Mutations in an antibody Fv directed at a bacterial DUF503 protein

The target was a bacterial DUF503 domain-containing protein, possibly a single domain of it. Its site comprised a helical face and neighbouring loops.

Target sequence: MKVGLLRVALHVPASGSLKHKRRYLQSLKQRIRGKFNVSVAEVGSQDLWQRIDLGVAMVGGDAAYIDQVFTEVVKVIGRQADVDVLEEAREFL

Starting Fv: VH: QVQLQQSGAELMKPGASVKISCKATGYTFTDYDMEWVKQRPGHGLEWIGEIDPEKDETHYNEKFKGKATFTADKSSNTAYMQLSSLTSEDSAVYYCARDDDEPHFSPDYWGQGTSVTVSS VL: DIKMTQSPSSMYASLGERVTITCKASQDILDVLNWFQQKPGKSPKTLIYRADNLMDGVPSRFSGSGSGQDYSLTISSLEYEDMGIYYCLQGIKSPETFGSGTKLEIK

Predicted structure:
Amino acid sequence: MKVGLLRVALHVPASGSLKHKRRYLQSLKQRIRGKFNVSVAEVGSQDLWQRIDLGVAMVGGDAAYIDQVFTEVVKVIGRQADVDVLEEAREFL
Amino acid sequence: QVQLQQSGAELMKPGASVKISCKATGYTFTDYDMEWVKQRPGHGLEWIGEIDPEKDETHYNEKFKGKATFTADKSSNTAYMQLSSLTSEDSAVYYCARDDDEPHFSPDYWGQGTSVTVSS
Amino acid sequence: DIKMTQSPSSMYASLGERVTITCKASQDILDVLNWFQQKPGKSPKTLIYRADNLMDGVPSRFSGSGSGQDYSLTISSLEYEDMGIYYCLQGIKSPETFGSGTKLEIK
């Protein structure tokens, strides 16, 4: 059994408020959950208007497969018009 | 029953100010945002902005900064929008609408509208 | 600002006909799209929220679909009470913006 952890830090320059950031985050999480069998949550920077720290977790039998899924998750995030990926980190347990 | 009751029609002179009220009943006023919308014939609907009555926080469409000012009175469950320096372009019907802030933007109940007419 | 392009601007349809109204966003709005109906002299009425969720009390002949930039409102069998103007609204990014409206008339 393998557990993968992905952390993605995002800059959201046009949000304007914590309310809009939260709405954007909830909608992005729903998009990711609709495409991939992963757990996703905000894991930091809840008080910052222009930053989202997103955590993604997946359990599986093959770390290489989990890593491929995380690559696709990052691609989905990177296609969003108003978001820049600042940091990306992966860990396998 | 959720209801949003707006103040009555206003006939105003150019340069004046007007304050429109939106009284909420049938729900906990501070649990929802209040949205404000402008409708002119031939111009469709325009979002003016919103107020979170719990935190007394406002957000304005840039077009309406300096024109519209939102307030809320928790003791009377009433939201207000003041329009300043009125011109003929401010002649419109103005709506308040309740918005379920979480998890998604979802205006669900609308006031009946307040007609503002600015004479030349 | 996110531009919402609504089609058609007006249409005529017969009772019982299937009607589709479309709304295109200038960018991905992550399904944060609402549909409203406005009858003459009345305030708007919310029909659909979050692209495909029907509001309580709205007849089941109404449905929403779409994702990303492209969204549709469908009336499966048109009734007389469905005449009016239909608007879409995105809520993902400030300022929230409406489509220009679709006037639906019965011939």
């Amino acid at each position: 059994m393998k557990v993968g952890l992905l952390r993605v830090a995002l800059h959201v320059p046009a949000s304007g408020s914590l309310k809009h950031k939260r709405r954007y985050l909830q909608s992005l999480k729903q998009r990711i959950r609709g495409k991939f069998n992963v757990s996703v949550a905000e894991v930091g920077s809840q008080d910052l208007w222009q930053r989202i720290d997103l955590g993604v977790a997946m359990v599986g039998g093959d770390a290489a497969y989990i890593d491929q899924v995380f690559t696709e998750v990052v691609k989905v995030i990177g296609r969003q018009a108003d978001v820049d990926v600042l940091e990306e980190a992966r860990e396998f347990l | 029953q959720v209801q949003l009751q707006q103040s009555g029609a206003e006939l105003m002179k150019p340069g004046a100010s007007v304050k429109i009220s939106c009284k909420a009943t049938g729900y906990t006023f501070t649990d929802y945002d209040m949205e404000w919308v402008k409708q002119r014939p031939g111009h469709g609907l325009e979002w003016i902005g919103e107020i979170d009555p719990e935190k007394d926080e406002t957000h304005y469409n840039e077009k309406f900064k300096g024109k519209a000012t939102f307030t809320a009175d928790k003791s009377s469950n009433t939201a207000y929008m003041q329009l300043s320096s009125l011109t003929s372009e401010d002649s419109a019907v103005y709506y308040c609408a309740r918005d379920d802030d979480e998890p998604h933007f979802s205006p669900d109940y609308w006031g009946q509208g307040t007609s503002v007419t600015v004479s030349s | 600002d996110i531009k919402m392009t609504q089609s058609p601007s007006s249409m005529y349809a017969s009772l019982g006909e299937r009607v589709t109204i479309t709304c295109k966003a200038s960018q991905d709005i992550l399904d944060v799209l609402n549909w409203f109906q406005q009858k003459p002299g009345k305030s708007p009425k919310t029909l659909i929220y979050r692209a495909d969720n029907l509001m309580d009390g709205v007849p089941s002949r109404f449905s929403g679909s779409g994702s990303g930039q492209d969204y549709s409102l469908t009336i499966s069998s048109l009734e007389y009470e469905d005449m009016g103007i239909y608007y879409c609204l995105q809520g993902i990014k400030s300022p929230e913006t409406f489509g220009s409206g679709t006037k639906l008339e019965i011939k």

Binder residues are marked HC (heavy chain) or LC (light chain) and numbered sequentially along each chain; unmarked residues belong to the target. The helical face presented Lys19, His20, Arg23, Tyr24, Gln26, Ser27, Leu28 and Arg31, and the loops added Gly16, Ser17, Gln80, Ala81 and Asp82. Each round mutated the best design so far, the incumbent, and was judged against it. All structures and binding outcomes were computed, and none was checked by experiment.

In round 1, predicted affinity improved greatly for the HC His104Leu/HC Phe105Ile/LC Ile92Leu variant. In CDR-H3, HC His104 had only grazed Ser27 and Gln30, whereas the leucine packed against Arg23, whose long side chain offers nonpolar surface. HC Ile105 gave up the phenylalanine's contact with that arginine. LC Leu92 in CDR-L3 stayed against Tyr24, and framework HC Trp47 gained packing on His20. No single mutation could be credited, and all three were carried forward.

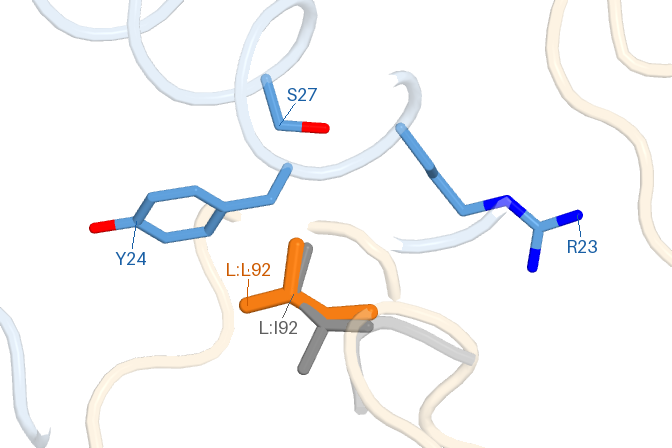
LC Ile92Leu near Arg23, Tyr24 and Ser27, with the old side chain gray, the new one orange and target residues blue. Throughout, dashed lines are the polar contacts of just the one model drawn; the text goes by what most predictions agree on, which may be fewer bonds.

With LC Asp28Glu/LC Val32Ala/LC Ser94Lys introduced in round 2, predicted affinity fell sharply. The variant could not be placed reliably on the target. In the incumbent, LC Asp28 in CDR-L1 formed a salt bridge with Arg31 and a hydrogen bond with Gln80, LC Val32 made little contact, and LC Ser94 lay against His20. A long, positive lysine may fit poorly so near His20 and Arg23, although the cause remained unresolved.

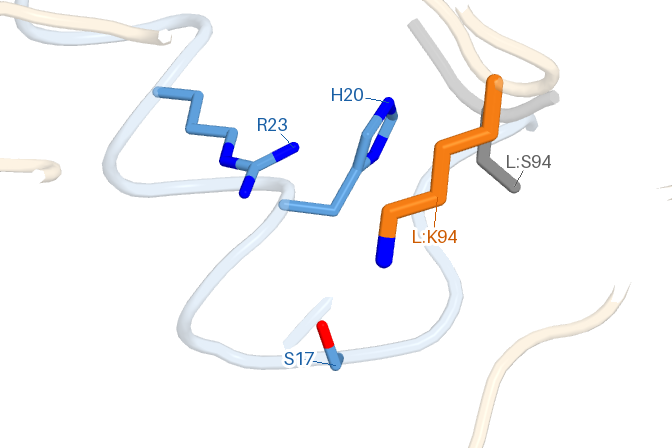
LC Ser94Lys near Ser17, His20 and Arg23.

As a result of LC Gly91Ser/LC Lys93Thr in round 3, the binder gained predicted affinity. The backbone hydrogen bond from LC position 91 to Arg23 persisted. LC Lys93 had bonded to Asp82 and the Ala81 backbone, while the shorter threonine packed on Tyr24, and LC Gln27 picked up a hydrogen bond to Asp82. These contacts may have offset the lost salt bridge. The variant became the incumbent.

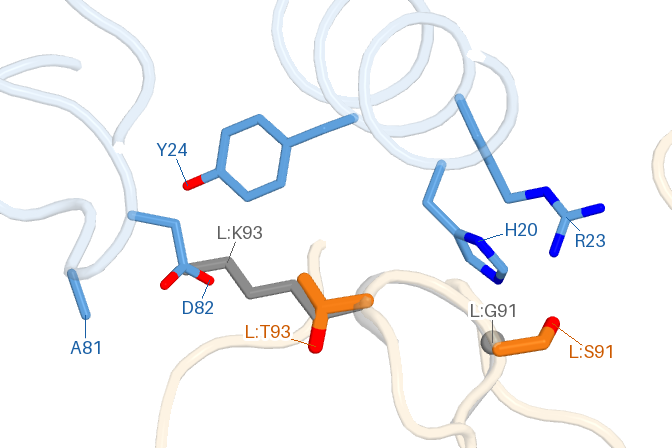
LC Lys93Thr and LC Gly91Ser with His20, Arg23, Tyr24, Ala81 and Asp82.

For the LC Leu30Trp/LC Arg50Tyr/LC Thr93Glu variant of round 4, predicted affinity declined steeply. LC Leu30 had nestled among Tyr24, Ser27, Leu28 and Arg31; tryptophan left Arg31 and reached Gln80, Ala81 and Val83. LC Tyr50 in CDR-L2 replaced a hydrogen bond to Gln30 with packing and bonds to Ser27, and LC Glu93 bonded to Ser15 and Tyr24. However, HC Trp47 lost His20, and HC His59 lost Gly16 and Ser17, suggesting that the added bulk had shifted the Fv.

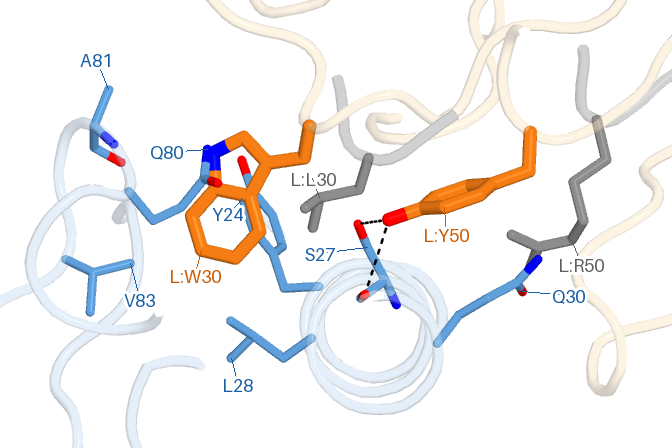
LC Leu30Trp and LC Arg50Tyr with Tyr24, Ser27, Leu28, Gln30 and Gln80.

Once LC Asp28Gln/LC Glu96Leu was introduced in round 5, expected affinity dropped substantially. No dependable binding mode emerged. Both mutations removed acids that had paired with arginines: LC Asp28 with Arg31, and LC Glu96 in CDR-L3 with Arg23. The latter had also packed against and hydrogen-bonded to His20. Leucine can supply neither the charge nor the hydrogen bond, which plausibly contributed.

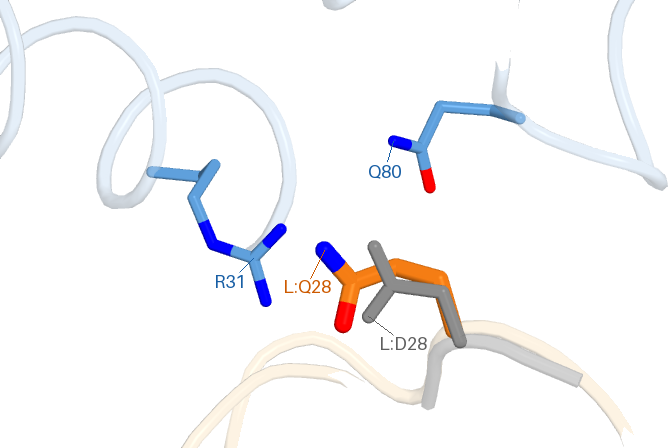
LC Asp28Gln beside Arg31 and Gln80, with the variant superimposed on the earlier design's pose.

As a result of LC Leu30Phe/LC Arg50Ser in round 6, much predicted affinity was lost. The phenylalanine kept Tyr24, Ser27 and Arg31 but exchanged Leu28 for Gln80, and LC Ser50 lost the arginine's hydrogen bond to Gln30. The bond from LC Asp28 to Gln80 and the salt bridge from LC Asp31 to Arg31 also disappeared, so the ring may have disturbed the seating of CDR-L1.

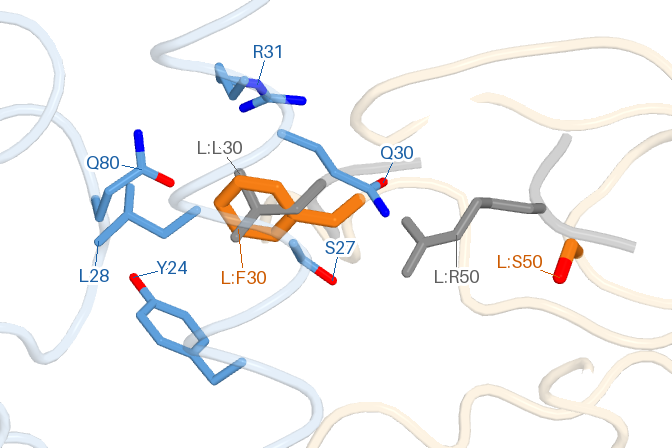
LC Leu30Phe and LC Arg50Ser with Tyr24, Ser27, Leu28, Gln30, Arg31 and Gln80.

For the HC Glu50Ser/LC Leu30Ile variant of round 7, modelled affinity declined markedly. Its position on the target was too uncertain to assign contacts. HC Glu50 in CDR-H2 had packed against Lys19 and formed a salt bridge with it, a reach that serine probably lacked. Isoleucine branches closer to the backbone than leucine and may have fitted the Tyr24 patch less well. Either could have been responsible.

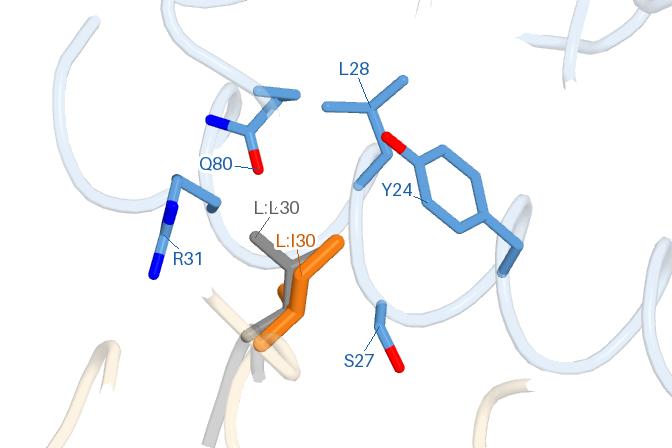
LC Leu30Ile with Tyr24, Ser27, Leu28, Arg31 and Gln80.

With HC Pro103Glu/HC Ile105Tyr introduced in round 8, predicted affinity rose. HC position 103 made no lasting contact with either side chain. HC Tyr105 packed on Arg23, which isoleucine had not done, taking over from HC Leu104. Salt bridges also formed from HC Asp99 to Arg23 and from HC Glu35 to Lys19. Aromatic rings pair well with arginine, though the added charge or the loss of proline might also have helped. Both mutations were retained.

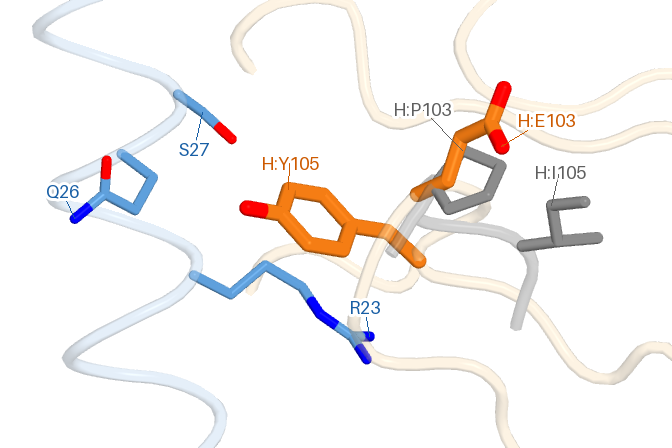
HC Ile105Tyr and HC Pro103Glu near Arg23, Gln26 and Ser27.

As a result of HC Glu50Gln/LC Glu96Asp in round 9, predicted affinity was essentially neither gained nor lost. HC Gln50 kept the hydrogen bond to Ser17 and met Lys19 with a hydrogen bond in place of a salt bridge. LC Asp96 still bonded to His20 but lost its packing there and its salt bridge to Arg23. Other acids around both basic residues probably cushioned these changes. The incumbent stood.

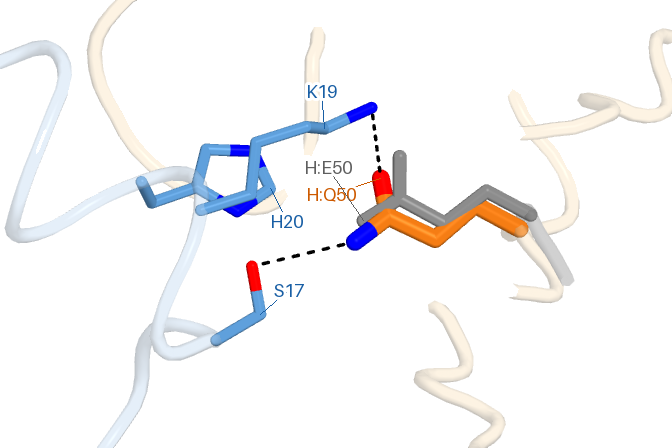
HC Glu50Gln with Ser17, Lys19 and His20.

For the HC Asp33Ser/LC Leu30Ile/LC Leu92Val variant of round 10, predicted affinity declined heavily. In CDR-H1, serine scarcely reached Lys19, where HC Asp33 had formed a salt bridge. LC Ile30 lost contact with Leu28, while LC Val92 kept Tyr24 and added Arg23. The missing charge and the altered fit at LC position 30 were both plausible causes.

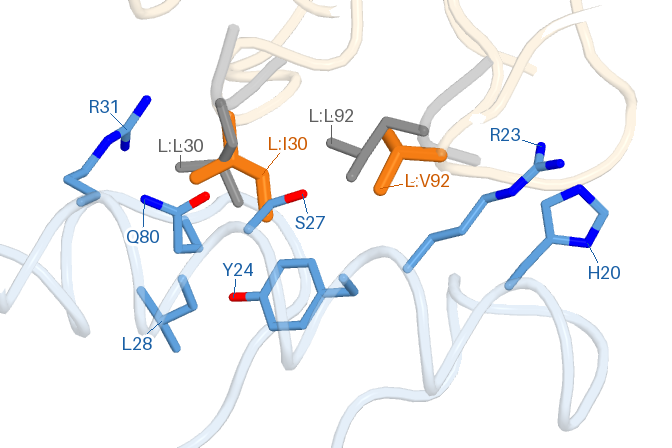
LC Leu30Ile and LC Leu92Val with Arg23, Tyr24, Ser27, Leu28 and Arg31.

With LC Ser91Gly/LC Thr93Lys introduced in round 11, computed affinity held roughly steady. This reversal of round 3 preserved the backbone bond to Arg23, and LC Lys93 now combined packing on Tyr24 with a salt bridge to Asp82. The earlier benefit therefore appeared modest or dependent on the rest of the design. The incumbent was kept.

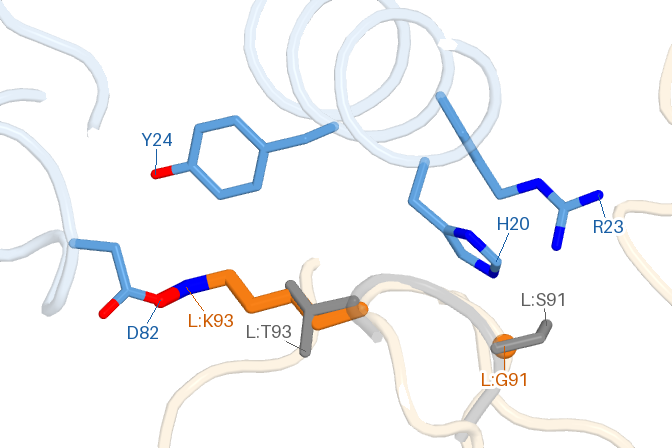
LC Thr93Lys and LC Ser91Gly with His20, Arg23, Tyr24 and Asp82.

As a result of HC Asp99Lys/LC Glu96Asp in round 12, predicted affinity was lost. HC Asp99 had bridged Lys19 and Arg23, whereas lysine put a like charge beside Arg23. HC Glu35 and HC Glu50 lost their salt bridges to Lys19, although HC Asp52 gained one. LC Asp96 retained its bonds to His20 and Arg23 and had been tolerated in round 9, making the charge reversal the likelier cause.

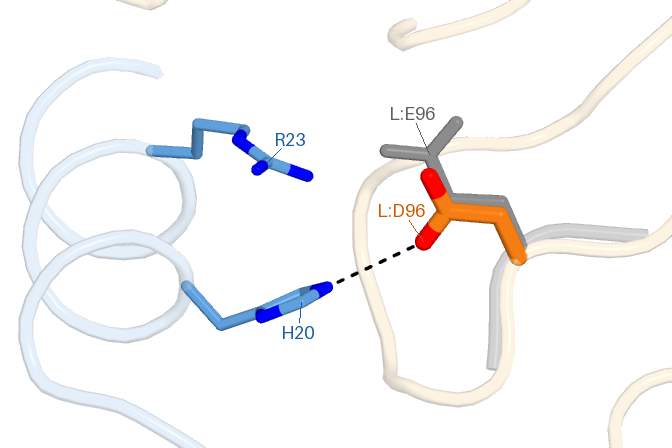
LC Glu96Asp with His20 and Arg23.

For the HC Asp99His/HC Tyr105Glu variant of round 13, expected affinity declined. HC His99 packed on and hydrogen-bonded to Arg23 but replaced neither of the aspartate's salt bridges. HC Glu105 still lay against Arg23 and added a hydrogen bond to Ser27. Lys19 again exchanged HC Glu35 and HC Glu50 for HC Asp52, suggesting that HC Asp99 helped organize the acids around it. Loss of the tyrosine ring may also have mattered.

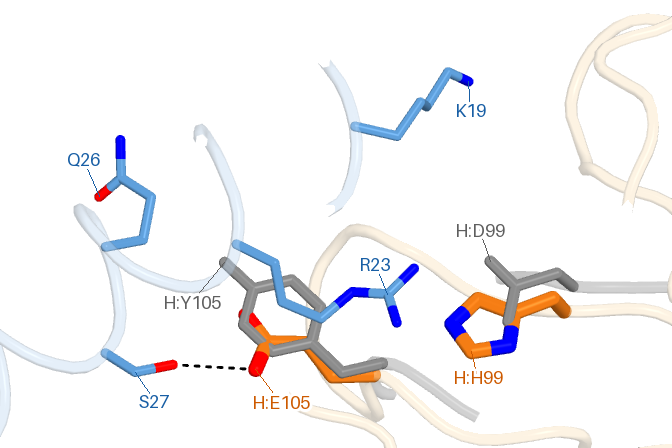
HC Tyr105Glu and HC Asp99His with Lys19, Arg23, Gln26 and Ser27.

With LC Leu30Gly/LC Val32Thr introduced in round 14, predicted affinity fell severely. Glycine only brushed Ser27 and Arg31, abandoning Tyr24 and Leu28, and LC Thr32 lost the valine's marginal contacts. As in round 6, LC Asp28 let go of Gln80 and LC Asp31 of Arg31. The leucine thus appeared both to fill the patch and to position its polar neighbours.

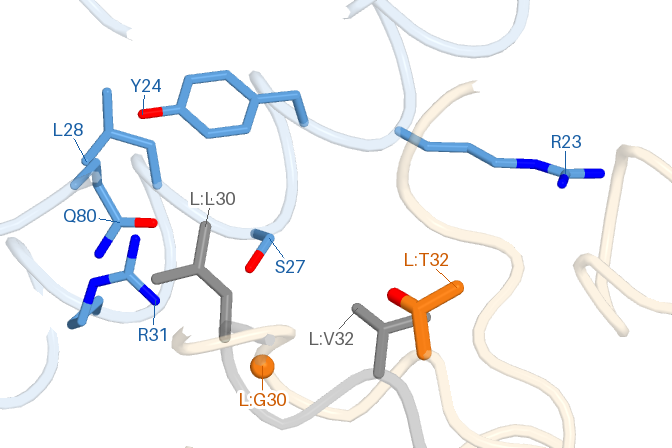
LC Leu30Gly and LC Val32Thr with Arg23, Tyr24, Ser27, Leu28 and Arg31.

As a result of HC Asp33Trp/HC Tyr105Ile/LC Leu92Ile in round 15, the binder lost predicted affinity. HC Trp33 packed on Lys19 without compensating its charge, and the salt bridge from HC Glu35 disappeared too. HC Ile105 again made no stable contact, leaving HC Leu104 to cover Arg23, while LC Ile92 touched Arg23 and Tyr24. Weaker charge pairing and the missing ring offered the likeliest explanation.

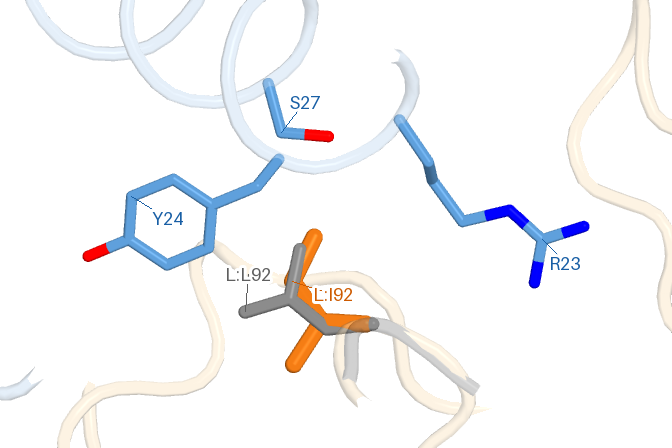
LC Leu92Ile with Arg23, Tyr24 and Ser27.

The best design overall came from round 8 and carried HC Pro103Glu/HC His104Leu/HC Phe105Tyr and LC Gly91Ser/LC Ile92Leu/LC Lys93Thr. It was predicted to bind far better than the starting Fv, with a confidently modelled interface.

Final Fv: VH: QVQLQQSGAELMKPGASVKISCKATGYTFTDYDMEWVKQRPGHGLEWIGEIDPEKDETHYNEKFKGKATFTADKSSNTAYMQLSSLTSEDSAVYYCARDDDEELYSPDYWGQGTSVTVSS VL: DIKMTQSPSSMYASLGERVTITCKASQDILDVLNWFQQKPGKSPKTLIYRADNLMDGVPSRFSGSGSGQDYSLTISSLEYEDMGIYYCLQSLTSPETFGSGTKLEIK

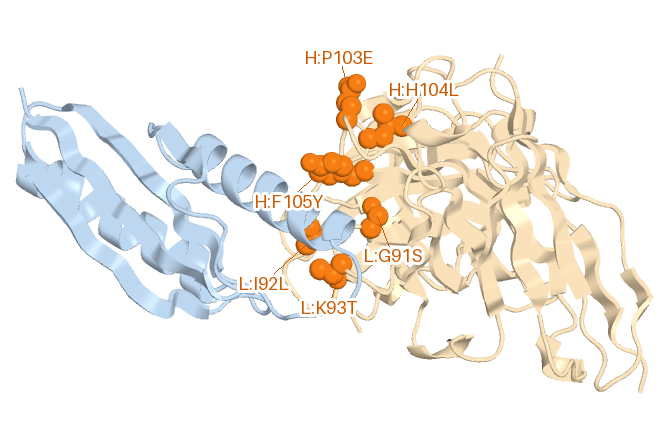
The final complex, with the target pale blue, the binder pale orange and side chains differing from the start as orange spheres.

Overall, the predictions favored acidic side chains facing the target's basic residues: HC Asp33, HC Glu35, HC Glu50 and HC Asp99 around Lys19; HC Asp99, HC Asp101 and LC Glu96 at Arg23; and LC Asp28 and LC Asp31 at Arg31. They also favored tyrosine at HC position 105 against Arg23, leucine at LC position 92 against Tyr24, and especially LC Leu30 among Tyr24, Ser27, Leu28 and Arg31. Every variant replacing LC Leu30, whether with a larger, smaller or differently branched residue, fared far worse. Glutamine at HC position 50 with aspartate at LC position 96 was tolerated, as was glycine at LC position 91 with lysine at 93. The predictions argued against replacing HC Asp33, HC Asp99 or LC Asp28, putting positive charge near Arg23, or adding bulk merely to gain contacts. Because mutations were always tested in combination, each of these preferences remained an inference.